# Reading a nanobody interface on a GYD domain, one change at a time

The target is a bacterial GYD domain-containing protein, perhaps one domain of a longer chain: MATYTLLTHLTPDAVKSPTDMIRLEQAVADRIRKDCPEVRWLSSYAILGPCDYLDLFEAPDEMAAAKVAAIVRSFGHARTETWTAVPWERFKLVVATAA

The binder is a nanobody, and this is the starting template: QVQLVESGGGLVQAGGSLRLSCAASGFTISTFNAYWYRQAPGKEREWVAAITYDGGNTRYADSVKGRFTISRDNAKNTVYLQMNSLKPEDTAVYYCNVNTLKLREPVDDYWGQGTQVTVSA

Folding the sequences together gives this model.
């Protein structure tokens, strides 16, 4: 299992009302829960910066992470970026063995 | 009180079988995806198996594929792990986890206390 960061950038016309936003987010979440059992969600954030949402999740490999991104994109409301992330404590262990 | 309790662990000879149970109380697991993890002494916790909230999809780590089966009975609020053809390498504390994706809300992520599985040669 590795950690992935999913950044979501809503298109300018993706959300017409707060109710549409809530319904859309629920639909996306339901699809991920149903189609991606190998993925475990860690946290979600609304970002006050260069993207709209930041999500952290665990998945066994990049193909599982790509499936999450494909589901999000399939709703037509956003573009996404997916980053591999290594928790700092785990990264310290990797660096220690490289020295 | 929200609680997950694993049971069914123990000592078994290599080639043997065990069935683990994970019973939930204080909440209903029917909207949660469920997972088994394990942790051997001195090692990081590793993922073993996953099942969707409705039981429609399952996934397994390569090390257990074909030997372990995850299942659930939502009416009994319980998740199971059937472990066959056990190997000494399967010796670990086994943890049940349930998780549900909630965008815009804190993730509901609950863990059991673990049950020991020991496989002797």
């Amino acid at each position: 299992m590795a950690t992935y960061t999913l950044l979501t950038h809503l298109t300018p016309d993706a959300v017409k009302s707060p109710t549409d936003m809530i319904r859309l987010e629920q639909a996306v979440a339901d699809r991920i829960r149903k189609d991606c059992p190998e993925v475990r969600w860690l946290s979600s954030y609304a970002i006050l910066g260069p993207c709209d949402y930041l999500d952290l999740f665990e998945a066994p490999d990049e193909m599982a992470a790509a499936k999450v991104a494909a589901i999000v994109r399939s709703f037509g409301h956003a573009r996404t970026e997916t980053w591999t992330a290594v928790p700092w404590e785990r990264f310290k262990l990797v660096v220690a063995t490289a020295a | 009180q929200v609680q997950l309790v694993e049971s069914g662990g123990g000592l078994v000879q290599a080639g043997g079988s065990l069935r683990l149970s994970c019973a939930a109380s204080g909440f209903t697991i029917s909207t949660f995806n469920a997972y088994w993890y394990r942790q051997a002494p001195g090692k990081e916790r590793e993922w073993v198996a996953a099942i969707t909230y409705d039981g429609g999809n399952t996934r397994y780590a390569d090390s257990v594929k074909g030997r372990f089966t995850i299942s659930r009975d939502n009416a009994k609020n319980t998740v199971y792990l059937q472990m066959n053809s056990l190997k000494p390498e399967d010796t670990a504390v086994y943890y049940c986890n349930v998780n549900t994706l909630k965008l815009r809300e804190p993730v509901d992520d609950y863990w059991g206390q673990g049950t020991q599985v020991t496989v002797s040669a």

Residues are numbered sequentially along each chain as shown, not by an antibody scheme. Everything said here about structure and binding is computed; none of it has been measured.

The site on the target runs from a helix (E25 to D35) through a loop (C36 to V39) into a strand (R40 to A46). It mixes three kinds of surface. A29, I32 and W41 offer greasy contact. R33, K34 and R40 are positively charged, while E25 and E38 are negative. The loop offers P37 and some exposed backbone. The nanobody meets this surface with all three CDRs and part of its framework. Each design below is compared with the template, the best design so far.

## CDR2 and CDR3 across the helix and loop

Does R59Y together with L101E cost us anything in predicted binding to the target? In the template, R59 in CDR2 lies on the target's P37 and E38 and forms a salt bridge with E38, though the target's K67 is a like charge nearby. L101 in CDR3 sits among the target's A29, I32, R33 and W41.

Yes, a great deal of predicted binding is lost, and the template stays. The model no longer settles on a reliable placement, so no new contacts can be read. Y59 cannot form the salt bridge and E101 puts a charge among greasy residues; either could contribute, and the pair cannot be separated.

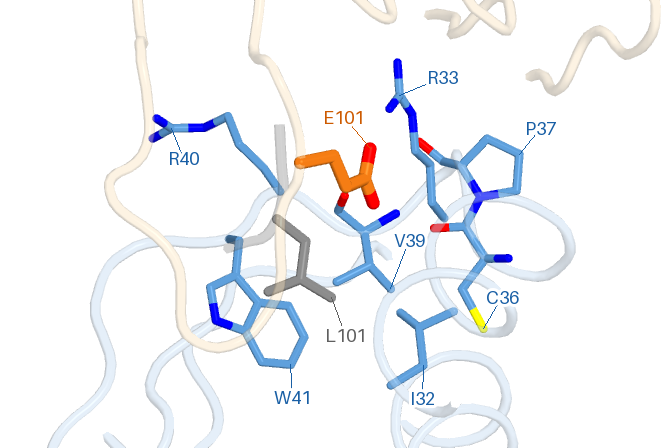
Close-up of L101E, with the old side chain in gray, the new one in orange and the target's I32, R33, C36, P37, V39, R40 and W41 in blue. Each close-up shows one of several predicted models, with close polar atoms joined by dashes; the text goes by what most predictions agree on, which may be fewer bonds.

What is the predicted binding outcome of Y53K? Y53, in CDR2, rests against the target's R33 and K34.

A reduction, so the change is dropped. K53 still touches the target's R33, but now as a like charge. R59 gains a hydrogen bond to the backbone of D35, while Y35 loses its packing on V39 and R40, and N99 its hydrogen bond to the backbone of W41. Adding positive charge to an already positive corner is a likely reason.

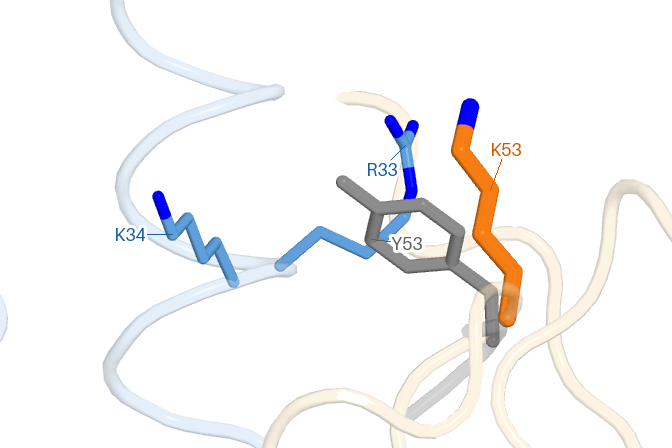
Close-up of Y53K beside the target's R33 and K34.

Suppose N33P and N57Q were both present. Would this become a poorer binder of the target, by prediction? N33 in CDR1 makes a hydrogen bond to the backbone of the target's R33, and N57 in CDR2 makes one to the backbone of K34.

Yes, a much poorer one, and the template is kept. Again the predicted placement is too uncertain to give contacts. Proline has no side-chain group for hydrogen bonding, which may matter at position 33, but the two changes came together and their shares are unknown.

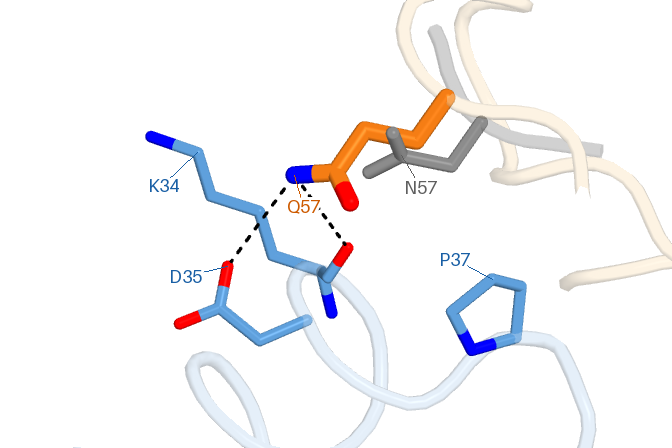
Close-up of N57Q near the target's K34, D35 and P37.

## The edge of CDR3 and the R33–K34 corner

I would like to ask, if you don't mind, whether R104W is bad news for the predicted binding. R104 is in CDR3, where it lies against the target's E25.

It is neither good nor bad news, and the template stands. W104 rests on the target's I22 instead. One edge contact seems to have been exchanged for another, a greasy one suited to tryptophan.

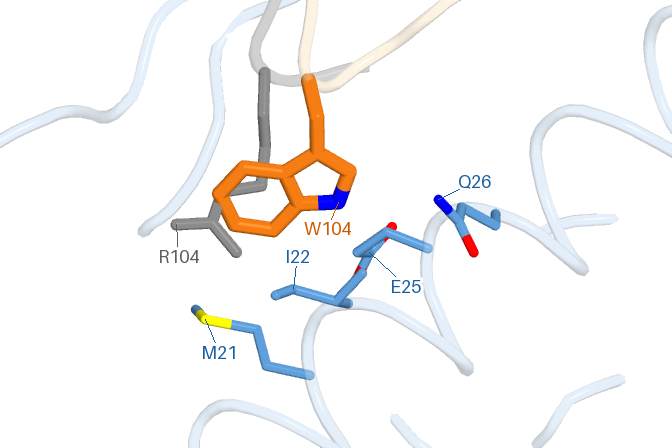
Close-up of R104W with the target's M21, I22, E25 and Q26.

Does Y53H give this binder better predicted affinity for the target than the template has? The tyrosine being replaced is the one that packs on R33 and K34.

No, poorer affinity, and the template remains. H53 keeps R33 but loses K34, and the backbone hydrogen bond from T31 to the target's R33 also goes. The contacts alone do not settle the cause; histidine can carry a positive charge, which would be unwelcome here.

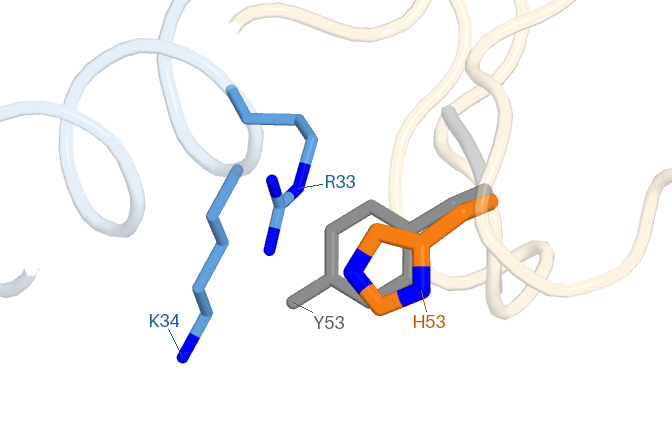
Close-up of Y53H with the target's R33 and K34.

Does N99Q cost us anything in predicted binding? N99, in CDR3, packs on the target's R40 and makes a hydrogen bond to the backbone of W41.

Yes, some is lost, and N99 stays in the template. Q99 keeps the hydrogen bond to W41, but its packing moves from R40 to W41. The chemistry is the same and the side chain longer, so size is the likelier problem.

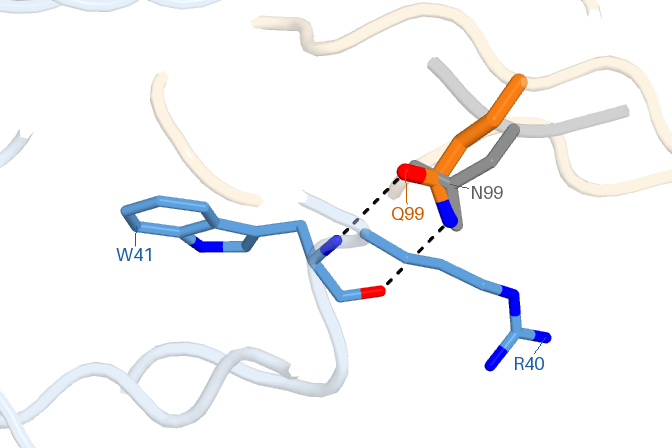
Close-up of N99Q with the target's R40 and W41.

## Paired changes across the three CDRs

What is the predicted outcome of R59Y with L101V? As before, R59 pairs with the target's E38, and L101 fills the space by A29, I32, R33 and W41.

A large reduction, so neither change is carried forward. The placement is unreliable once more. Valine is greasy but smaller than leucine, so it may fill the patch less well. R59Y has now appeared in two failing pairs, which raises suspicion about it without proving anything.

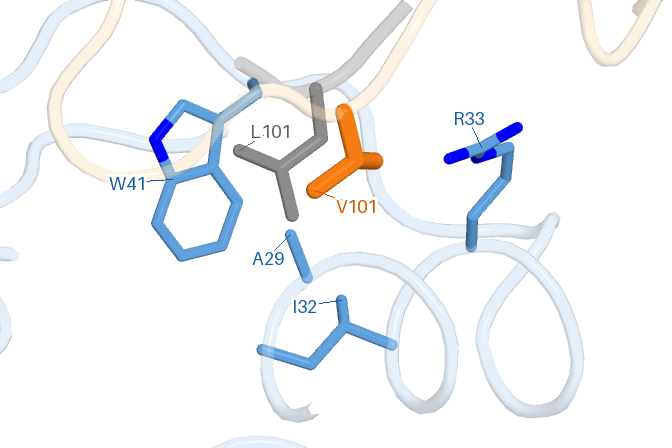
Close-up of L101V with the target's A29, I32, R33 and W41.

Suppose N33Q and V107P were present. Would the model call this a poorer binder of the target? N33 makes its hydrogen bond to the backbone of the target's R33; V107, in CDR3, packs on W41.

Yes, a poorer one, and the template holds its place. Q33 keeps the hydrogen bond and also packs on R33, while P107 moves to L42. L103 gains I32, R104 gains hydrogen bonds to T8 and, through its backbone, to S44, and T31 loses its backbone hydrogen bond to R33. With more gained than lost, the contacts do not explain the result.

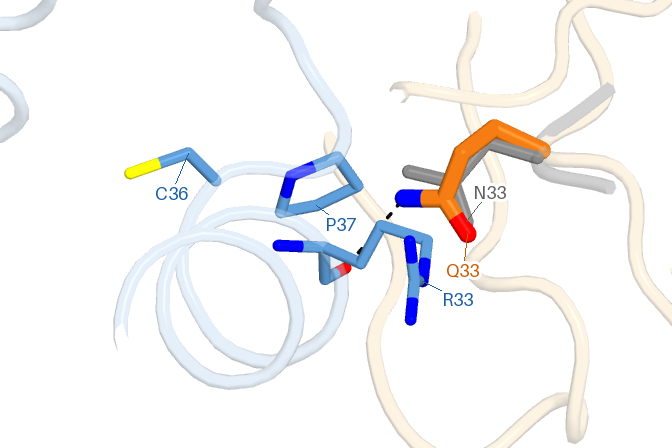
Close-up of N33Q with the target's R33, C36 and P37.

May I ask whether N57Y with V107P is bad news for predicted binding? N57 reaches the backbone of the target's K34, and V107 again starts out on W41.

It is very bad news, and the template is unchanged. No dependable placement emerges. V107P kept a readable placement in its other pairing, so N57Y is the stronger suspect, perhaps because tyrosine is much bulkier than asparagine. That remains an inference.

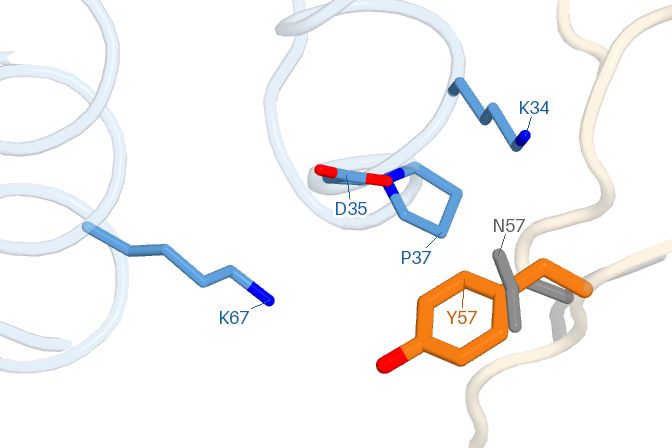
Close-up of N57Y with the target's K34, D35, P37 and K67.

## The greasy patch and the neighboring loop

Does L101F give this binder better predicted affinity than the template has? L101 packs on the target's A29, I32, R33 and W41.

Yes, much better affinity, and L101F joins the template. F101 touches the same four residues and adds a backbone hydrogen bond to R33. A larger, aromatic side chain probably covers this greasy patch more fully.

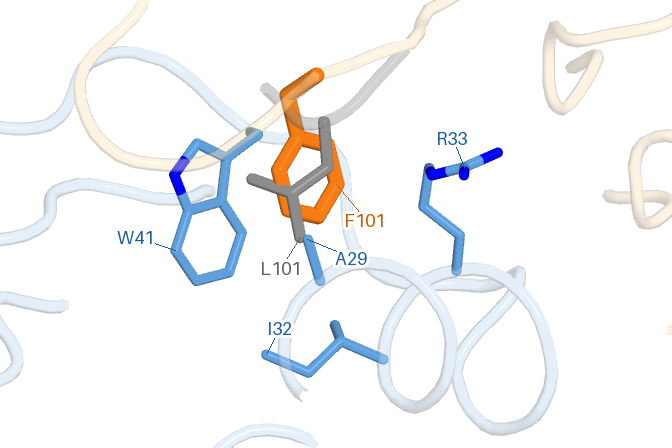
Close-up of L101F with the target's A29, I32, R33 and W41.

Does the pair Y35L and Y53T cost us anything in predicted binding? In the new template, Y35 in CDR1 packs on the target's V39 and R40 and makes hydrogen bonds to the backbone of P37 and V39. Y53 packs on R33 and K34.

No, it gains binding, and both changes are carried forward. L35 now packs on E38, while T53 has no lasting contact. Elsewhere N33 gains P37, A50 gains E38, and R45 gains a salt bridge with E58. Lost are T31's backbone hydrogen bond to R33, Y37's hydrogen bond to R40 and W47's packing on M1. The new salt bridge may help, but credit cannot be divided between the two changes.

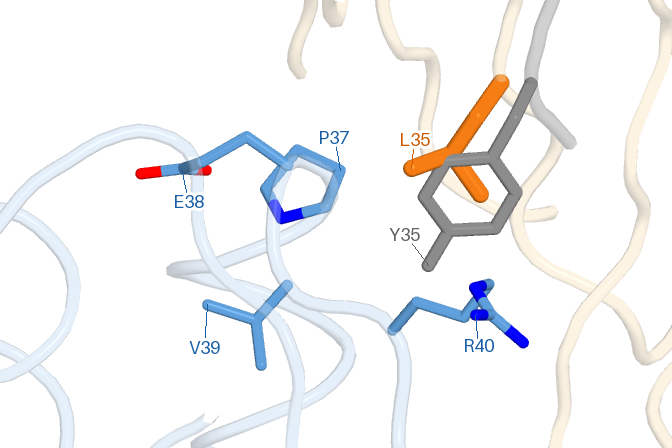
Close-up of Y35L with the target's P37, E38, V39 and R40.

## CDR3 along the strand and beyond

What is the predicted outcome of N99L? N99 still packs on the target's R40 and makes its hydrogen bond to the backbone of W41.

A large reduction, so N99 stays. L99 keeps the packing on R40 but cannot make the hydrogen bond, which is the likely reason. V107 also loses L42, and D109 its packing on R40. New contacts from Y37 and N97 to R40, and from W47 to M1, do not make up for this.

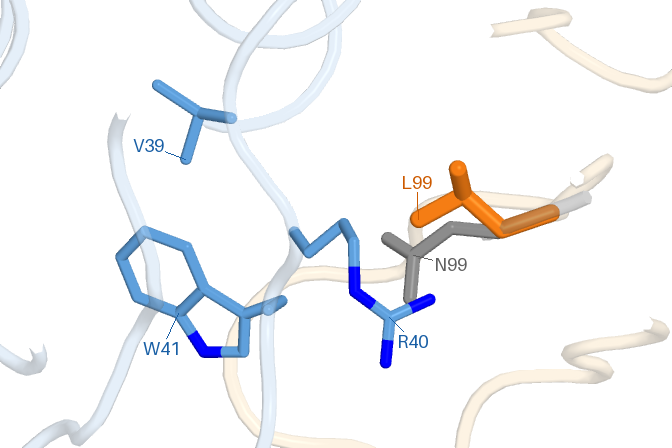
Close-up of N99L with the target's V39, R40 and W41.

Suppose R104L were present. Would this become a poorer binder, by prediction? R104 is much busier in the current template: it forms salt bridges with the target's E25 and D55, hydrogen bonds to S44 from both side chain and backbone, and packs on Y45, A46 and Y53.

No, it is about as good as before, and the template is not replaced. L104 keeps only Y45 and A46. The lost contacts would suggest a penalty, yet none is predicted; perhaps leucine's greasy packing compensates.

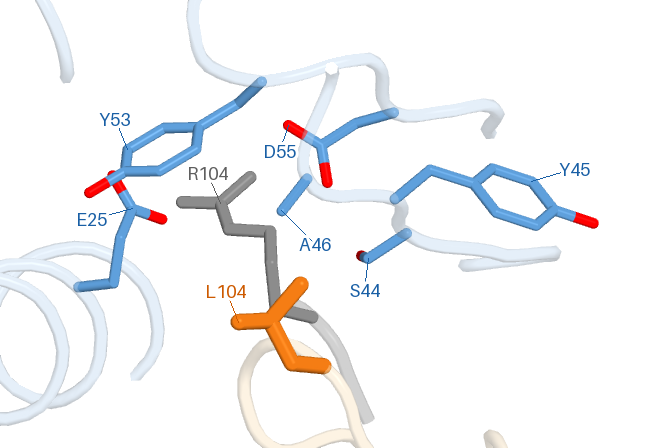
Close-up of R104L with the target's E25, S44, Y45, A46, Y53 and D55.

Would N57S, if you'll allow the question, be bad news for predicted binding? N57 makes its hydrogen bond to the backbone of the target's K34 and packs on P37.

No, it makes no real difference, and the template keeps N57. S57 has only a fleeting contact with K34. The asparagine's own contacts therefore seem dispensable, and a small polar residue is tolerated.

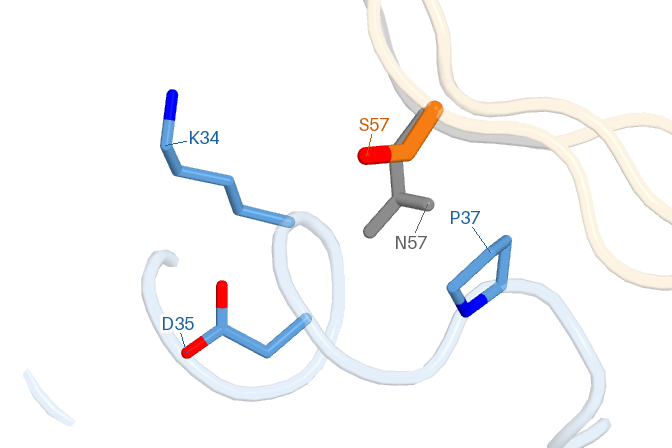
Close-up of N57S with the target's K34, D35 and P37.

Does R104Q give better predicted affinity than the template has? It replaces the same arginine, with its salt bridges to E25 and D55 and its contacts along S44, Y45, A46 and Y53.

No, about equal affinity, so the template stays. Q104 has only passing contact with I22, E25 and Q26, and L103 loses V28. The model shows no cost for losing the arginine's charge, so those salt bridges appear to add little.

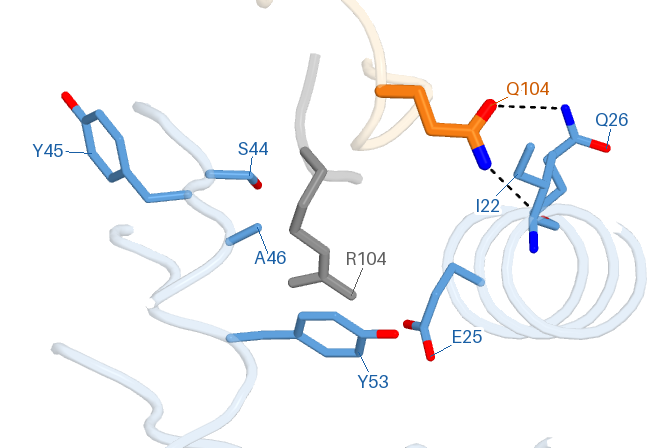
Close-up of R104Q with the target's I22, E25, Q26, S44, Y45, A46 and Y53.

Does R104S with D109S cost us anything in predicted binding? Beside that same arginine, D109 in CDR3 packs on the target's R40 and forms a salt bridge with it.

Yes, a large part is lost, and both original residues stay. S104 has no lasting contact, S109 only grazes R40, and L103 again loses V28. Serine cannot replace aspartate's charge opposite R40. Since position 104 has tolerated other changes, D109S is the likelier cause, though the pair does not prove it.

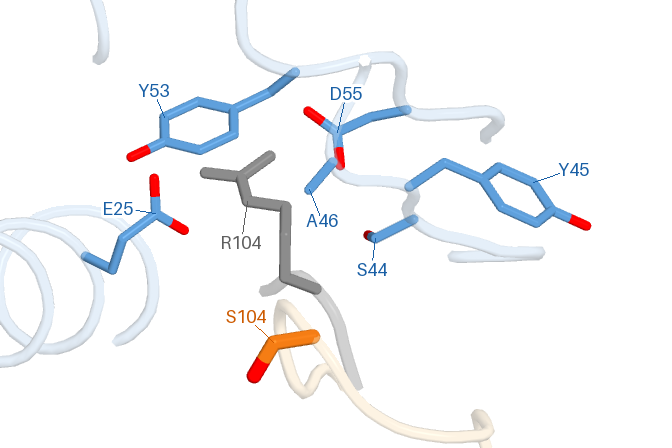
Close-up of R104S with the target's E25, S44, Y45, A46, Y53 and D55.

What is the predicted outcome of K102Q? K102, in CDR3, has only slight contact with the target's A29 and R33.

No meaningful shift, and K102 is retained. Q102 makes similarly light contact with Q26, A29, D30 and R33. A side chain that contributes little can probably be exchanged at little cost.

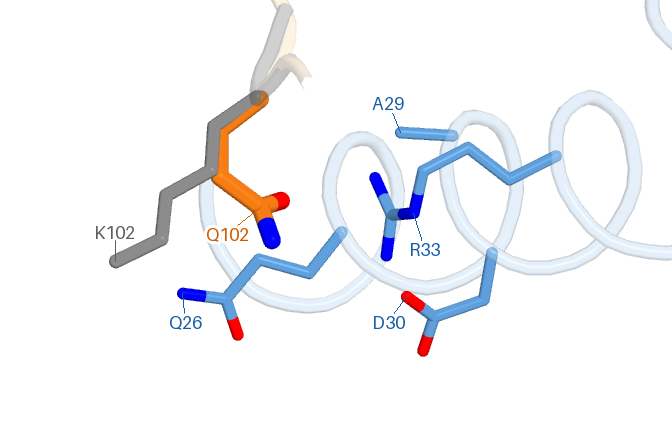
Close-up of K102Q with the target's Q26, A29, D30 and R33.

## What this target wants from a binder

The best design overall carries Y35L, Y53T and L101F, and is predicted to bind far better than the start: QVQLVESGGGLVQAGGSLRLSCAASGFTISTFNALWYRQAPGKEREWVAAITTDGGNTRYADSVKGRFTISRDNAKNTVYLQMNSLKPEDTAVYYCNVNTFKLREPVDDYWGQGTQVTVSA

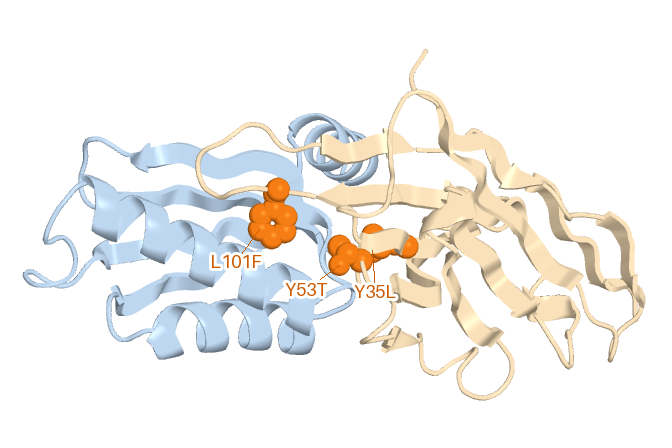
The whole final complex, target pale blue and binder pale orange, with the side chains that differ from the start as orange spheres.

The predictions favor a large aromatic residue at position 101, set against the target's A29, I32, R33 and W41. Phenylalanine beats leucine there, while the valine and glutamate designs fail, though each also carried R59Y. Position 99 favors asparagine: it needs a side chain that can hydrogen-bond to the backbone of W41, and one no longer than necessary.

Charge should answer charge. Keeping D109 opposite the target's R40 and R59 opposite E38 is the safer course, although both were tested only in pairs. Near R33 and K34, position 53 should not add positive charge; threonine is acceptable alongside Y35L, where leucine lies against E38.

At position 57, a small polar residue suffices, and bulk is best avoided. Asparagine remains the safe choice at position 33, since both replacements came in pairs that did worse. V107P is also best avoided, with the same doubt. Positions 102 and 104 look forgiving, which leaves them free for other needs.